# Replacing side chains on a minibinder for a peptidyl-prolyl cis-trans isomerase

This site on a peptidyl-prolyl cis-trans isomerase posed a problem of mixed chemistry. Methionines, prolines and aromatic rings lay among charged side chains and exposed backbone, so a binder had to cover greasy surface without stranding polar groups. The starting minibinder had 63 residues, arranged as a leading loop and three helices.

Target: MKISENKFVSLAYTLTVDGQVADQATAERPLEFVYGVGMLLPKFEEFIAGKEAGEKFEFVLTPAEGYGEINPQAVVNLPKDVFMVDGAIPDDMLVAGNVLPMADQNGNRLMGTVKAVNENDVTMDFNHPMAGKTLNFTGDILGVREAKPEDMMPAGGCSCGSGSCGCEGGDCGDGGCGDGCGCH

Starting binder: QYFIDEELYELNKILKQSRNPFMLQNMLYRFMKRIQGMDEEEREEAIEEFIKFFKKYFKRYLQ

This is the structural model for those sequences.
């Protein structure tokens, strides 16, 4: 069975960055996912397309094909009160290298890495931790099967907010988007 | 003006306690990108559903 859209794929891999192993999945603890639904890097999926169980792979992704180029303007200083949860900053939150899910004033969600904890502020880096990295992948396809309903990630609902409504041709159902939503 | 997303913070703590592949952890990054532009009600519902799904999916990697 070949890897294509809506196949459930099991694979082992090693990611090497700057000559060092940065990430690994083994046959004992494989990476398992539904192909073609946006779970993983698009270029990673492109390079394994059409492969079968027992096949090996080896390829290199540029930063642009991987987790992006470094944006220096994504490094900002934030006041410490930003990090309060229930009136206090958790003891394990502000540690250099820690990655925190945050929201901006528009409600956009982003992952920030703690770069430095200063006396009155925190230097946060909102680049992906692997931004600017060349990614060397090697591995093995362990299994390919039809995806089951329980393997599917939730659709995320109808996106009817500001001009980014993405449910073209989708039916939000009666009352799902409301009349002013423009979910088309 | 930033704030912590408390629900995703708790999910991320569970992910950090495991030795799972970084590419699995990147499903959270890709999800967060996918929900940009939703209104707050839709976004909160999507986050709740994602957390439920991801905890079930991720559990196979805890064992």
């Amino acid at each position: 069975m070949k890897i294509s859209e809506n196949k459930f794929v099991s694979l082992a891999y090693t990611l090497t960055v700057d000559g060092q192993v940065a990430d690994q999945a083994t046959a004992e603890r494989p990476l398992e996912f539904v192909y073609g639904v946006g779970m993983l890097l698009p270029k990673f999926e492109e390079f394994i397309a059409g492969k079968e169980a027992g096949e090996k792979f080896e390829f290199v992704l540029t930063p642009a094909e991987g987790y992006g180029e470094i944006n220096p303007q994504a490094v900002v200083n934030l006041p410490k009160d930003v990090f309060m949860v229930d009136g206090a900053i958790p003891d394990d939150m502000l540690v250099a290298g820690n990655v925190l899910p945050m929201a901006d004033q528009n409600g956009n969600r982003l992952m920030g890495t703690v770069k430095a904890v200063n006396e009155n502020d925190v230097t946060m880096d909102f680049n992906h931790p692997m931004a600017g990295k060349t990614l060397n992948f090697t591995g093995d396809i362990l299994g390919v099967r039809e995806a089951k309903p329980e393997d599917m990630m939730p659709a995320g609902g109808c996106s009817c907010g500001s001009g980014s409504c993405g449910c073209e041709g989708g039916d939000c159902g009666d009352g799902g988007c409301g009349d002013g939503c423009g979910c088309h | 003006q930033y704030f912590i997303d408390e629900e995703l913070y708790e999910l991320n703590k569970i992910l950090k306690q495991s030795r799972n592949p970084f590419m699995l952890q990147n499903m959270l990054y890709r999800f967060m990108k996918r929900i940009q532009g939703m209104d707050e009600e839709e976004r909160e519902e999507a986050i709740e559903e994602f957390i439920k799904f991801f905890k079930k999916y991720f559990k196979r990697y805890l064992q």

Every structure and binding outcome here was computed, and none was measured. A script chose the replacements, applying each set to the best design so far, called the parent. Replaced residues are the binder's, and their contact partners are the target's.

## Design 1: N12->V and F53->W

N12, in helix 1, touched target P101 and hydrogen-bonded to the V99 backbone. F53, in helix 3, lay against target residues D151 through P154. Given both replacements, the binder was predicted to bind better, and this design became the parent.

V12 kept only P101. W53 reached target M39 and hydrogen-bonded to the backbone of E150 and M152. An indole offers both a broad face and an NH donor, which plausibly suited this stretch, although neither replacement was tested alone.

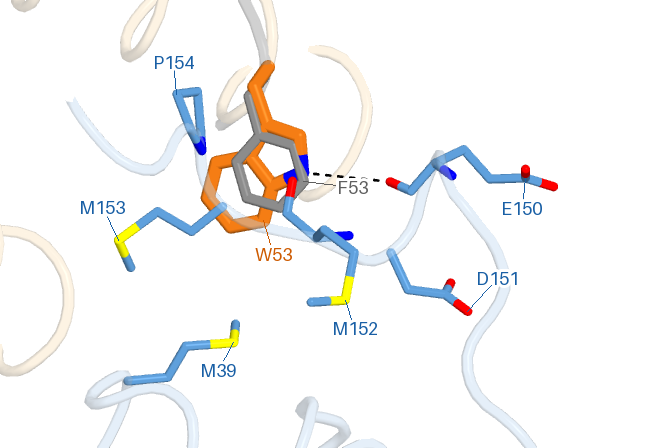
F53->W beside target M39 and E150 through P154, with the old side chain gray, the new one orange and target residues blue. In every panel, a dashed line is a polar contact in that particular model; the text goes by what most predictions agree on, which may be fewer bonds.

## Design 2: L8->W and R43->W

L8, in helix 1, rested on target P101. R43, in helix 3, hydrogen-bonded to the G107 backbone and lay against R109 despite their like charges. With both replaced, the modelled grip was far looser than the parent's.

The complex could not be placed reliably, leaving the new contacts unknown. Either bulky ring may have crowded the interface.

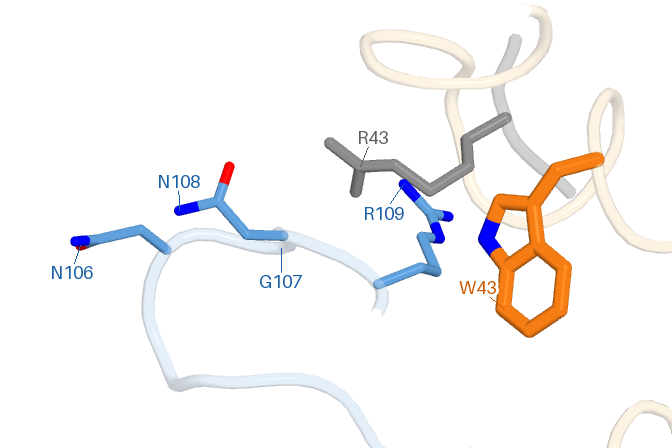
R43->W with target N106 through R109.

## Design 3: R34->Y and Y57->K

R34, in helix 2, hydrogen-bonded to the target backbone at V37 and P154, and Y57, in helix 3, did so at E32. The computed reading was a large loss in affinity.

Y34 merely leaned on target A155. K57 touched F8 and formed a salt bridge with D151, near the positive R145. Losing the arginine's backbone bonds may have been costly, but the pair left this unresolved.

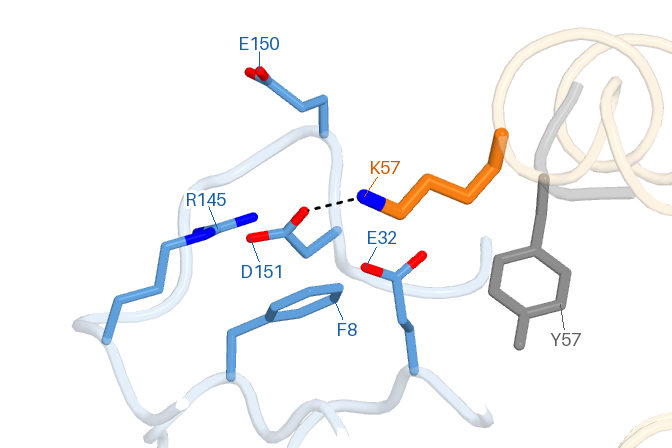
Y57->K with target F8, E32, R145, E150 and D151.

## Design 4: F22->L

F22, in helix 2, contacted target D23, H128 and M130. With leucine there, predicted engagement was preserved, and the parent stayed.

L22 lost H128 but kept the other contacts, including a backbone hydrogen bond to D23. A smaller hydrophobic group apparently sufficed.

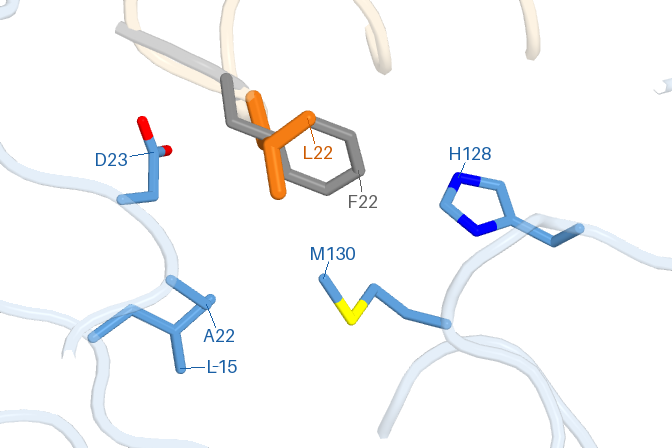
F22->L near target D23, H128 and M130.

## Design 5: Y9->F

Y9, in helix 1, hydrogen-bonded to target D92 and packed against M93, L100 and P101. The variant was a weaker binder in the prediction.

F9 retained M93 and P101 but lost L100 and, lacking a hydroxyl, the D92 bond. The hydroxyl probably helped seat the ring at this patch's polar edge.

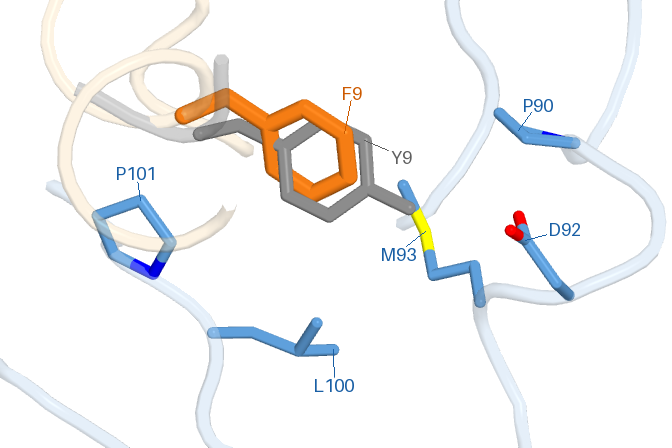
Y9->F with target D92, M93, L100 and P101.

## Design 6: E49->Q

E49, in helix 3, lay against target P154. Of parent and variant, the better predicted binder was the parent, by a wide margin.

Q49 still touched P154, while binder R43 lost its bond to the target G107 backbone. Removing a charge may have mattered, but the contacts did not explain so large a drop.

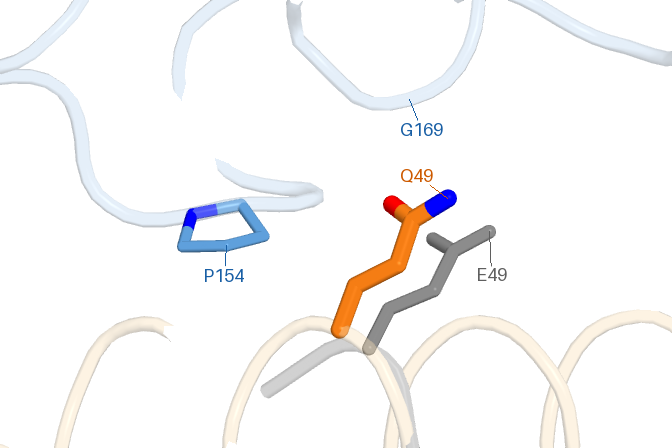
E49->Q with target P154 and G169.

## Design 7: R30->N

R30, in helix 2, hydrogen-bonded to the target backbone at G38 and L40 and reached P42. Given asparagine, the binder was expected to bind no differently, so the parent stood.

N30 bonded to the backbone of G38 and M39 instead. The arginine's charge and length seemed dispensable.

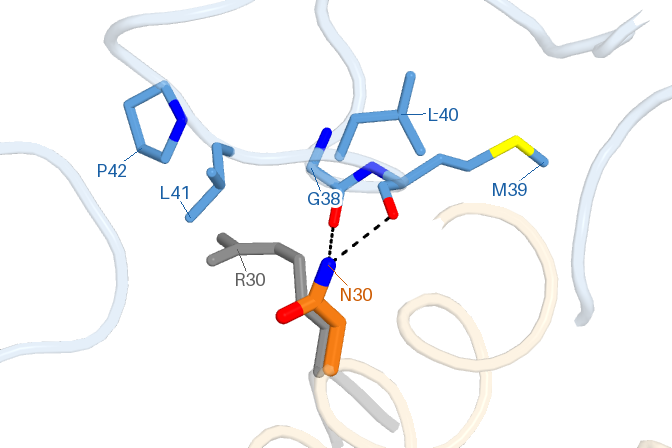
R30->N along target G38 through P42.

## Design 8: Y2->F and I4->V

In the leading loop, Y2 touched target L78, D104, L110 and F126, while I4 nestled among F83, V85, M93, L100 and M102. Once both were replaced, the modelled grip was about as tight as the parent's, and neither change was kept.

F2 reproduced the tyrosine's contacts, whereas V4 retained only F83 and M93. This hydrophobic patch appeared to tolerate modest trimming.

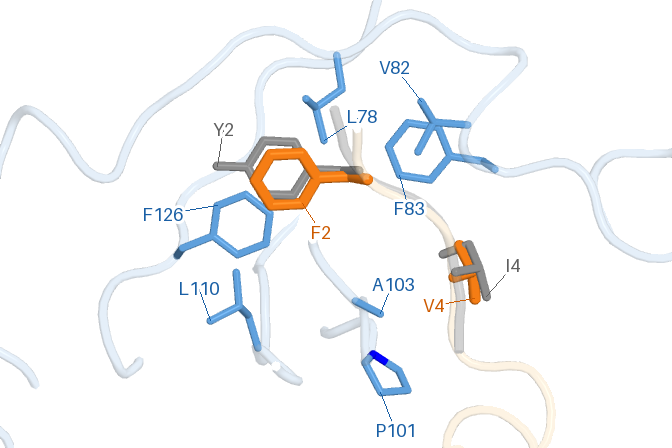
Y2->F and I4->V near target L78, F83, L110 and F126.

## Design 9: Y61->F

Y61, in helix 3, made hydrogen bonds with target R29 and the backbone of P30 and E32. The prediction showed no real difference in affinity, and the parent remained.

F61 gave up those bonds and rested against R29. Near the binder's end, they may have been too exposed to water to contribute much.

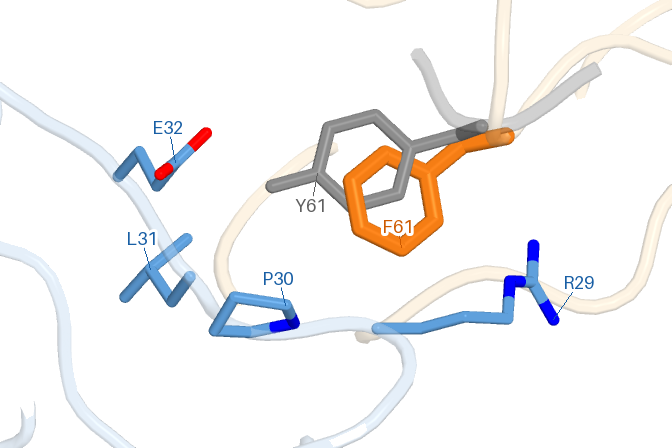
Y61->F beside target R29 through E32.

## Design 10: I4->Y and P21->M

I4 occupied the hydrophobic patch around target F83, and P21, just before helix 2, sat against Y13 and A25. With both replacements, computed engagement was severely impaired.

Y4 lost F83 and L100, M21 only grazed D23, and binder Y9 lost its bond to target D92. Tyrosine may have been too large, or the proline's rigidity and fit may have been missed.

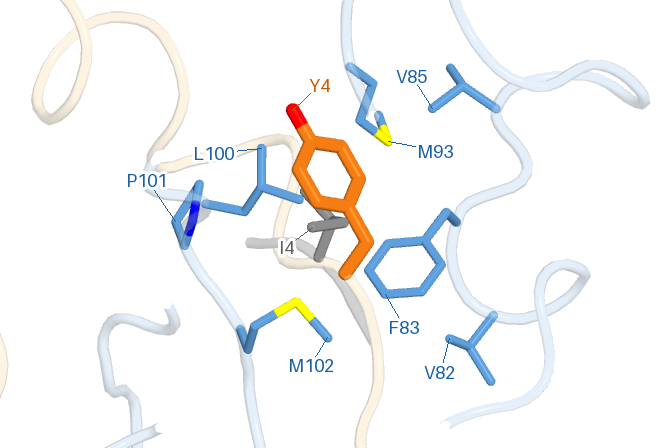
I4->Y among target F83, V85, M93, L100 and M102.

## Design 11: R34->A and R60->A

R34 bonded to the target backbone at V37 and P154, while R60, in helix 3, formed a salt bridge with E32. This variant was predicted to be a much weaker binder.

A34 scarcely reached A155, and A60 made only a backbone hydrogen bond to R29. Alanine could not supply either arginine's polar contacts, a likely cost that could not be divided between them.

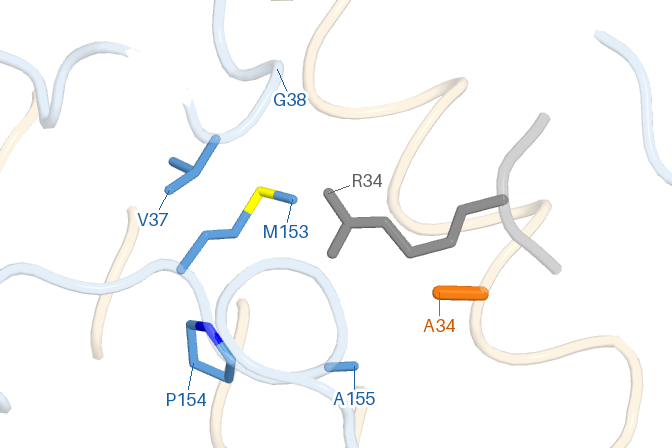
R34->A near target V37, P154 and A155.

## Design 12: E6->F

E6, in helix 1, touched target V85 and sat near the like-charged D86. Neither parent nor variant emerged as the better predicted binder, so the parent was retained.

F6 removed the charge pairing and added M93, but binder I4 lost target V85 and binder Y9 lost its D92 bond. Gains and losses may have cancelled.

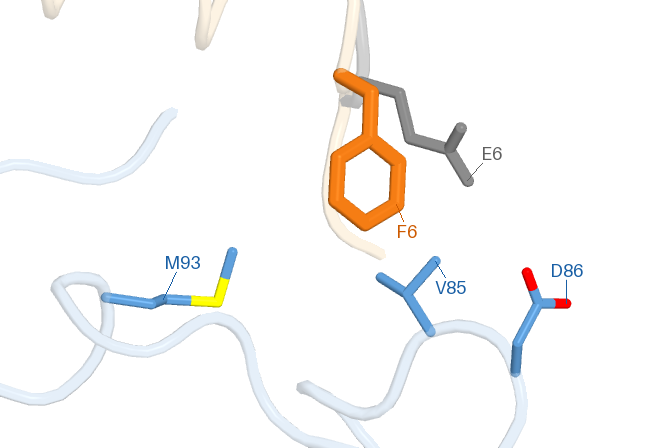
E6->F with target V85, D86 and M93.

## Design 13: F3->L and R30->L

F3, in the leading loop, lay on target A103 and paired with it backbone to backbone. R30 bonded to the G38 and L40 backbone. Given both leucines, the binder was predicted to bind much as before, and the parent was unchanged.

L3 kept the backbone pairing, which needs no particular side chain. L30 traded hydrogen bonds for packing against L40 and L41, suggesting that this position accepted either chemistry.

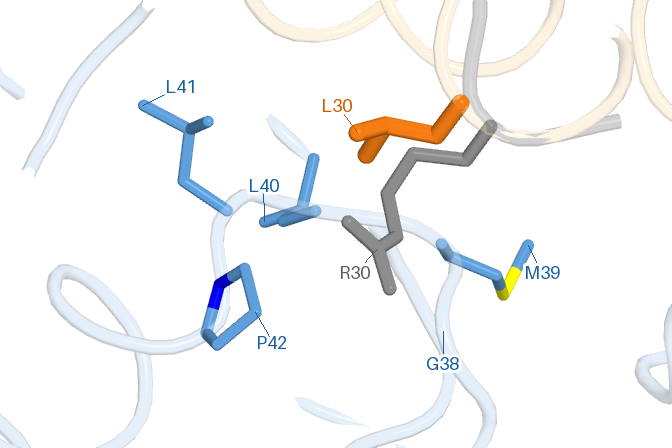
R30->L along target G38 through P42.

## Design 14: Y29->M and R60->V

Binder Y29, in helix 2, covered target M111, H128 and P129, and R60 paired with E32. After both replacements, the computed grip was far looser.

M29 touched L110 and M111 but left H128 and P129. V60 lay against target A25, R29 and P30, and contacts shifted elsewhere too. The lost ring, the lost salt bridge or both could have been responsible.

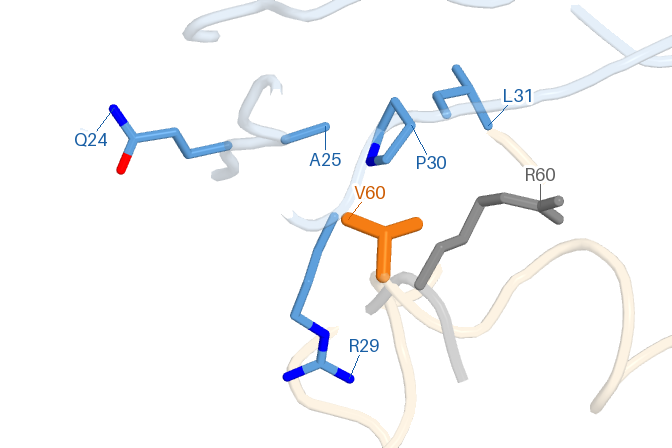
R60->V near target A25, R29 and P30, with the old binder laid onto the new pose.

## Design 15: Y57->R

Y57 hydrogen-bonded to the target E32 backbone. The computed reading was a gain in affinity, and this design became the parent.

R57 packed against target F8 and formed a salt bridge with D151, probably outweighing repulsion from nearby R145. Lysine had made the same contacts in design 3, so that loss may have come from R34->Y, although arginine might also simply fit better than lysine.

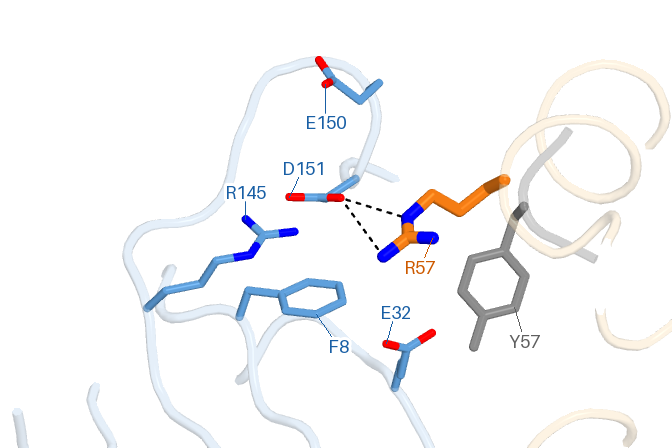
Y57->R with target F8, E32, R145 and D151.

## Design 16: Y9->F and R30->N

Y9 linked target D92 to the M93, L100 and P101 patch, while R30 bonded to the G38 and L40 backbone. With both replaced, predicted engagement was impaired.

N30 again bonded to the backbone of G38 and M39. F9 kept all its packing this time but lacked the D92 bond. Together with designs 5 and 7, this pointed to the missing hydroxyl.

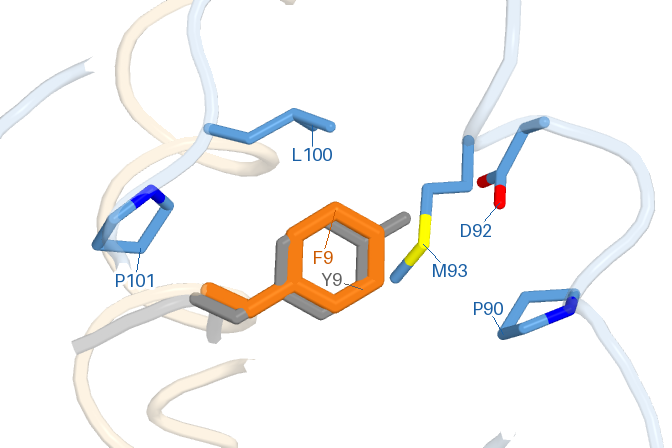
Y9->F near target D92, M93, L100 and P101.

## Design 17: Y2->V and R57->T

Y2 touched target L78, D104 and F126, and R57 engaged F8 and D151. The variant was a weaker binder in the model.

V2 lost F126 while picking up M102 and A103, and T57 only brushed E150. Both shorter side chains apparently fell short of former partners, so neither could be singled out.

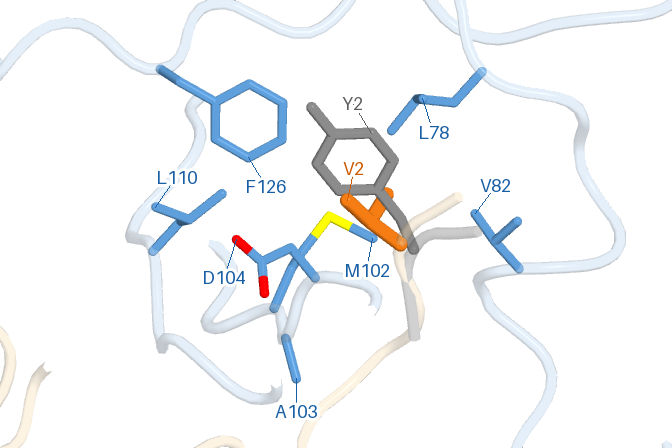
Y2->V near target L78, M102, A103, D104 and F126.

## Design 18: Y2->F and E7->Q

Y2 lay against target L78, D104 and F126, while E7, in helix 1, had no consistent partner. Neither parent nor variant was the better predicted binder, and the parent stayed.

F2 kept the same contacts and Q7 remained unengaged. As in design 8, the hydroxyl at position 2 appeared unnecessary.

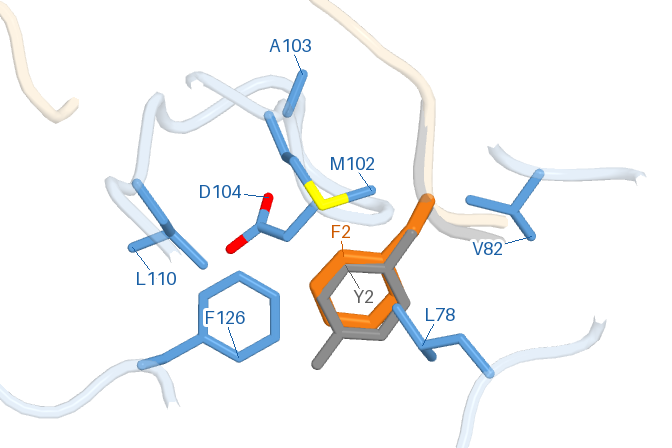
Y2->F near target L78, D104 and F126.

## What this target wants from a binder

Design 15, carrying N12->V, F53->W and Y57->R, was the best overall. It was predicted to bind far better than the start, with a confidently modelled interface.

Final binder: QYFIDEELYELVKILKQSRNPFMLQNMLYRFMKRIQGMDEEEREEAIEEFIKWFKKRFKRYLQ

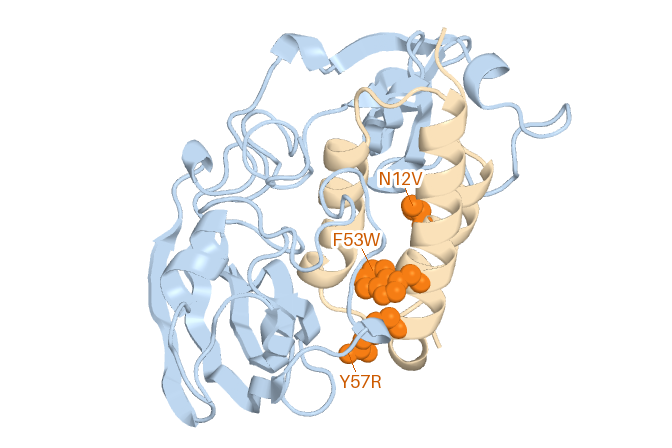
The final complex, with the target pale blue, the binder pale orange and side chains differing from the start as orange spheres.

The predictions favored tyrosine at binder position 9, packing beside target M93 and bonding to D92, and arginine at 57, pairing with target D151. They also favored tryptophan at 53, against target M152 through P154, together with valine at 12, on target P101. An aromatic ring at 2 and a branched aliphatic group at 4 suited the target's hydrophobic patches. Binder M23, packed among target Y13, L31, L40, F44 and F137, looked central but was never varied.

Binder positions 3, 6, 7, 22, 30 and 61 tolerated the replacements tried, without predicted gain. The predictions argued against removing the Y9 hydroxyl or turning E49 into glutamine. On evidence from paired replacements only, they also favored keeping binder P21, Y29, R34 and R60, and avoiding bulky rings at 4, 8 and 43.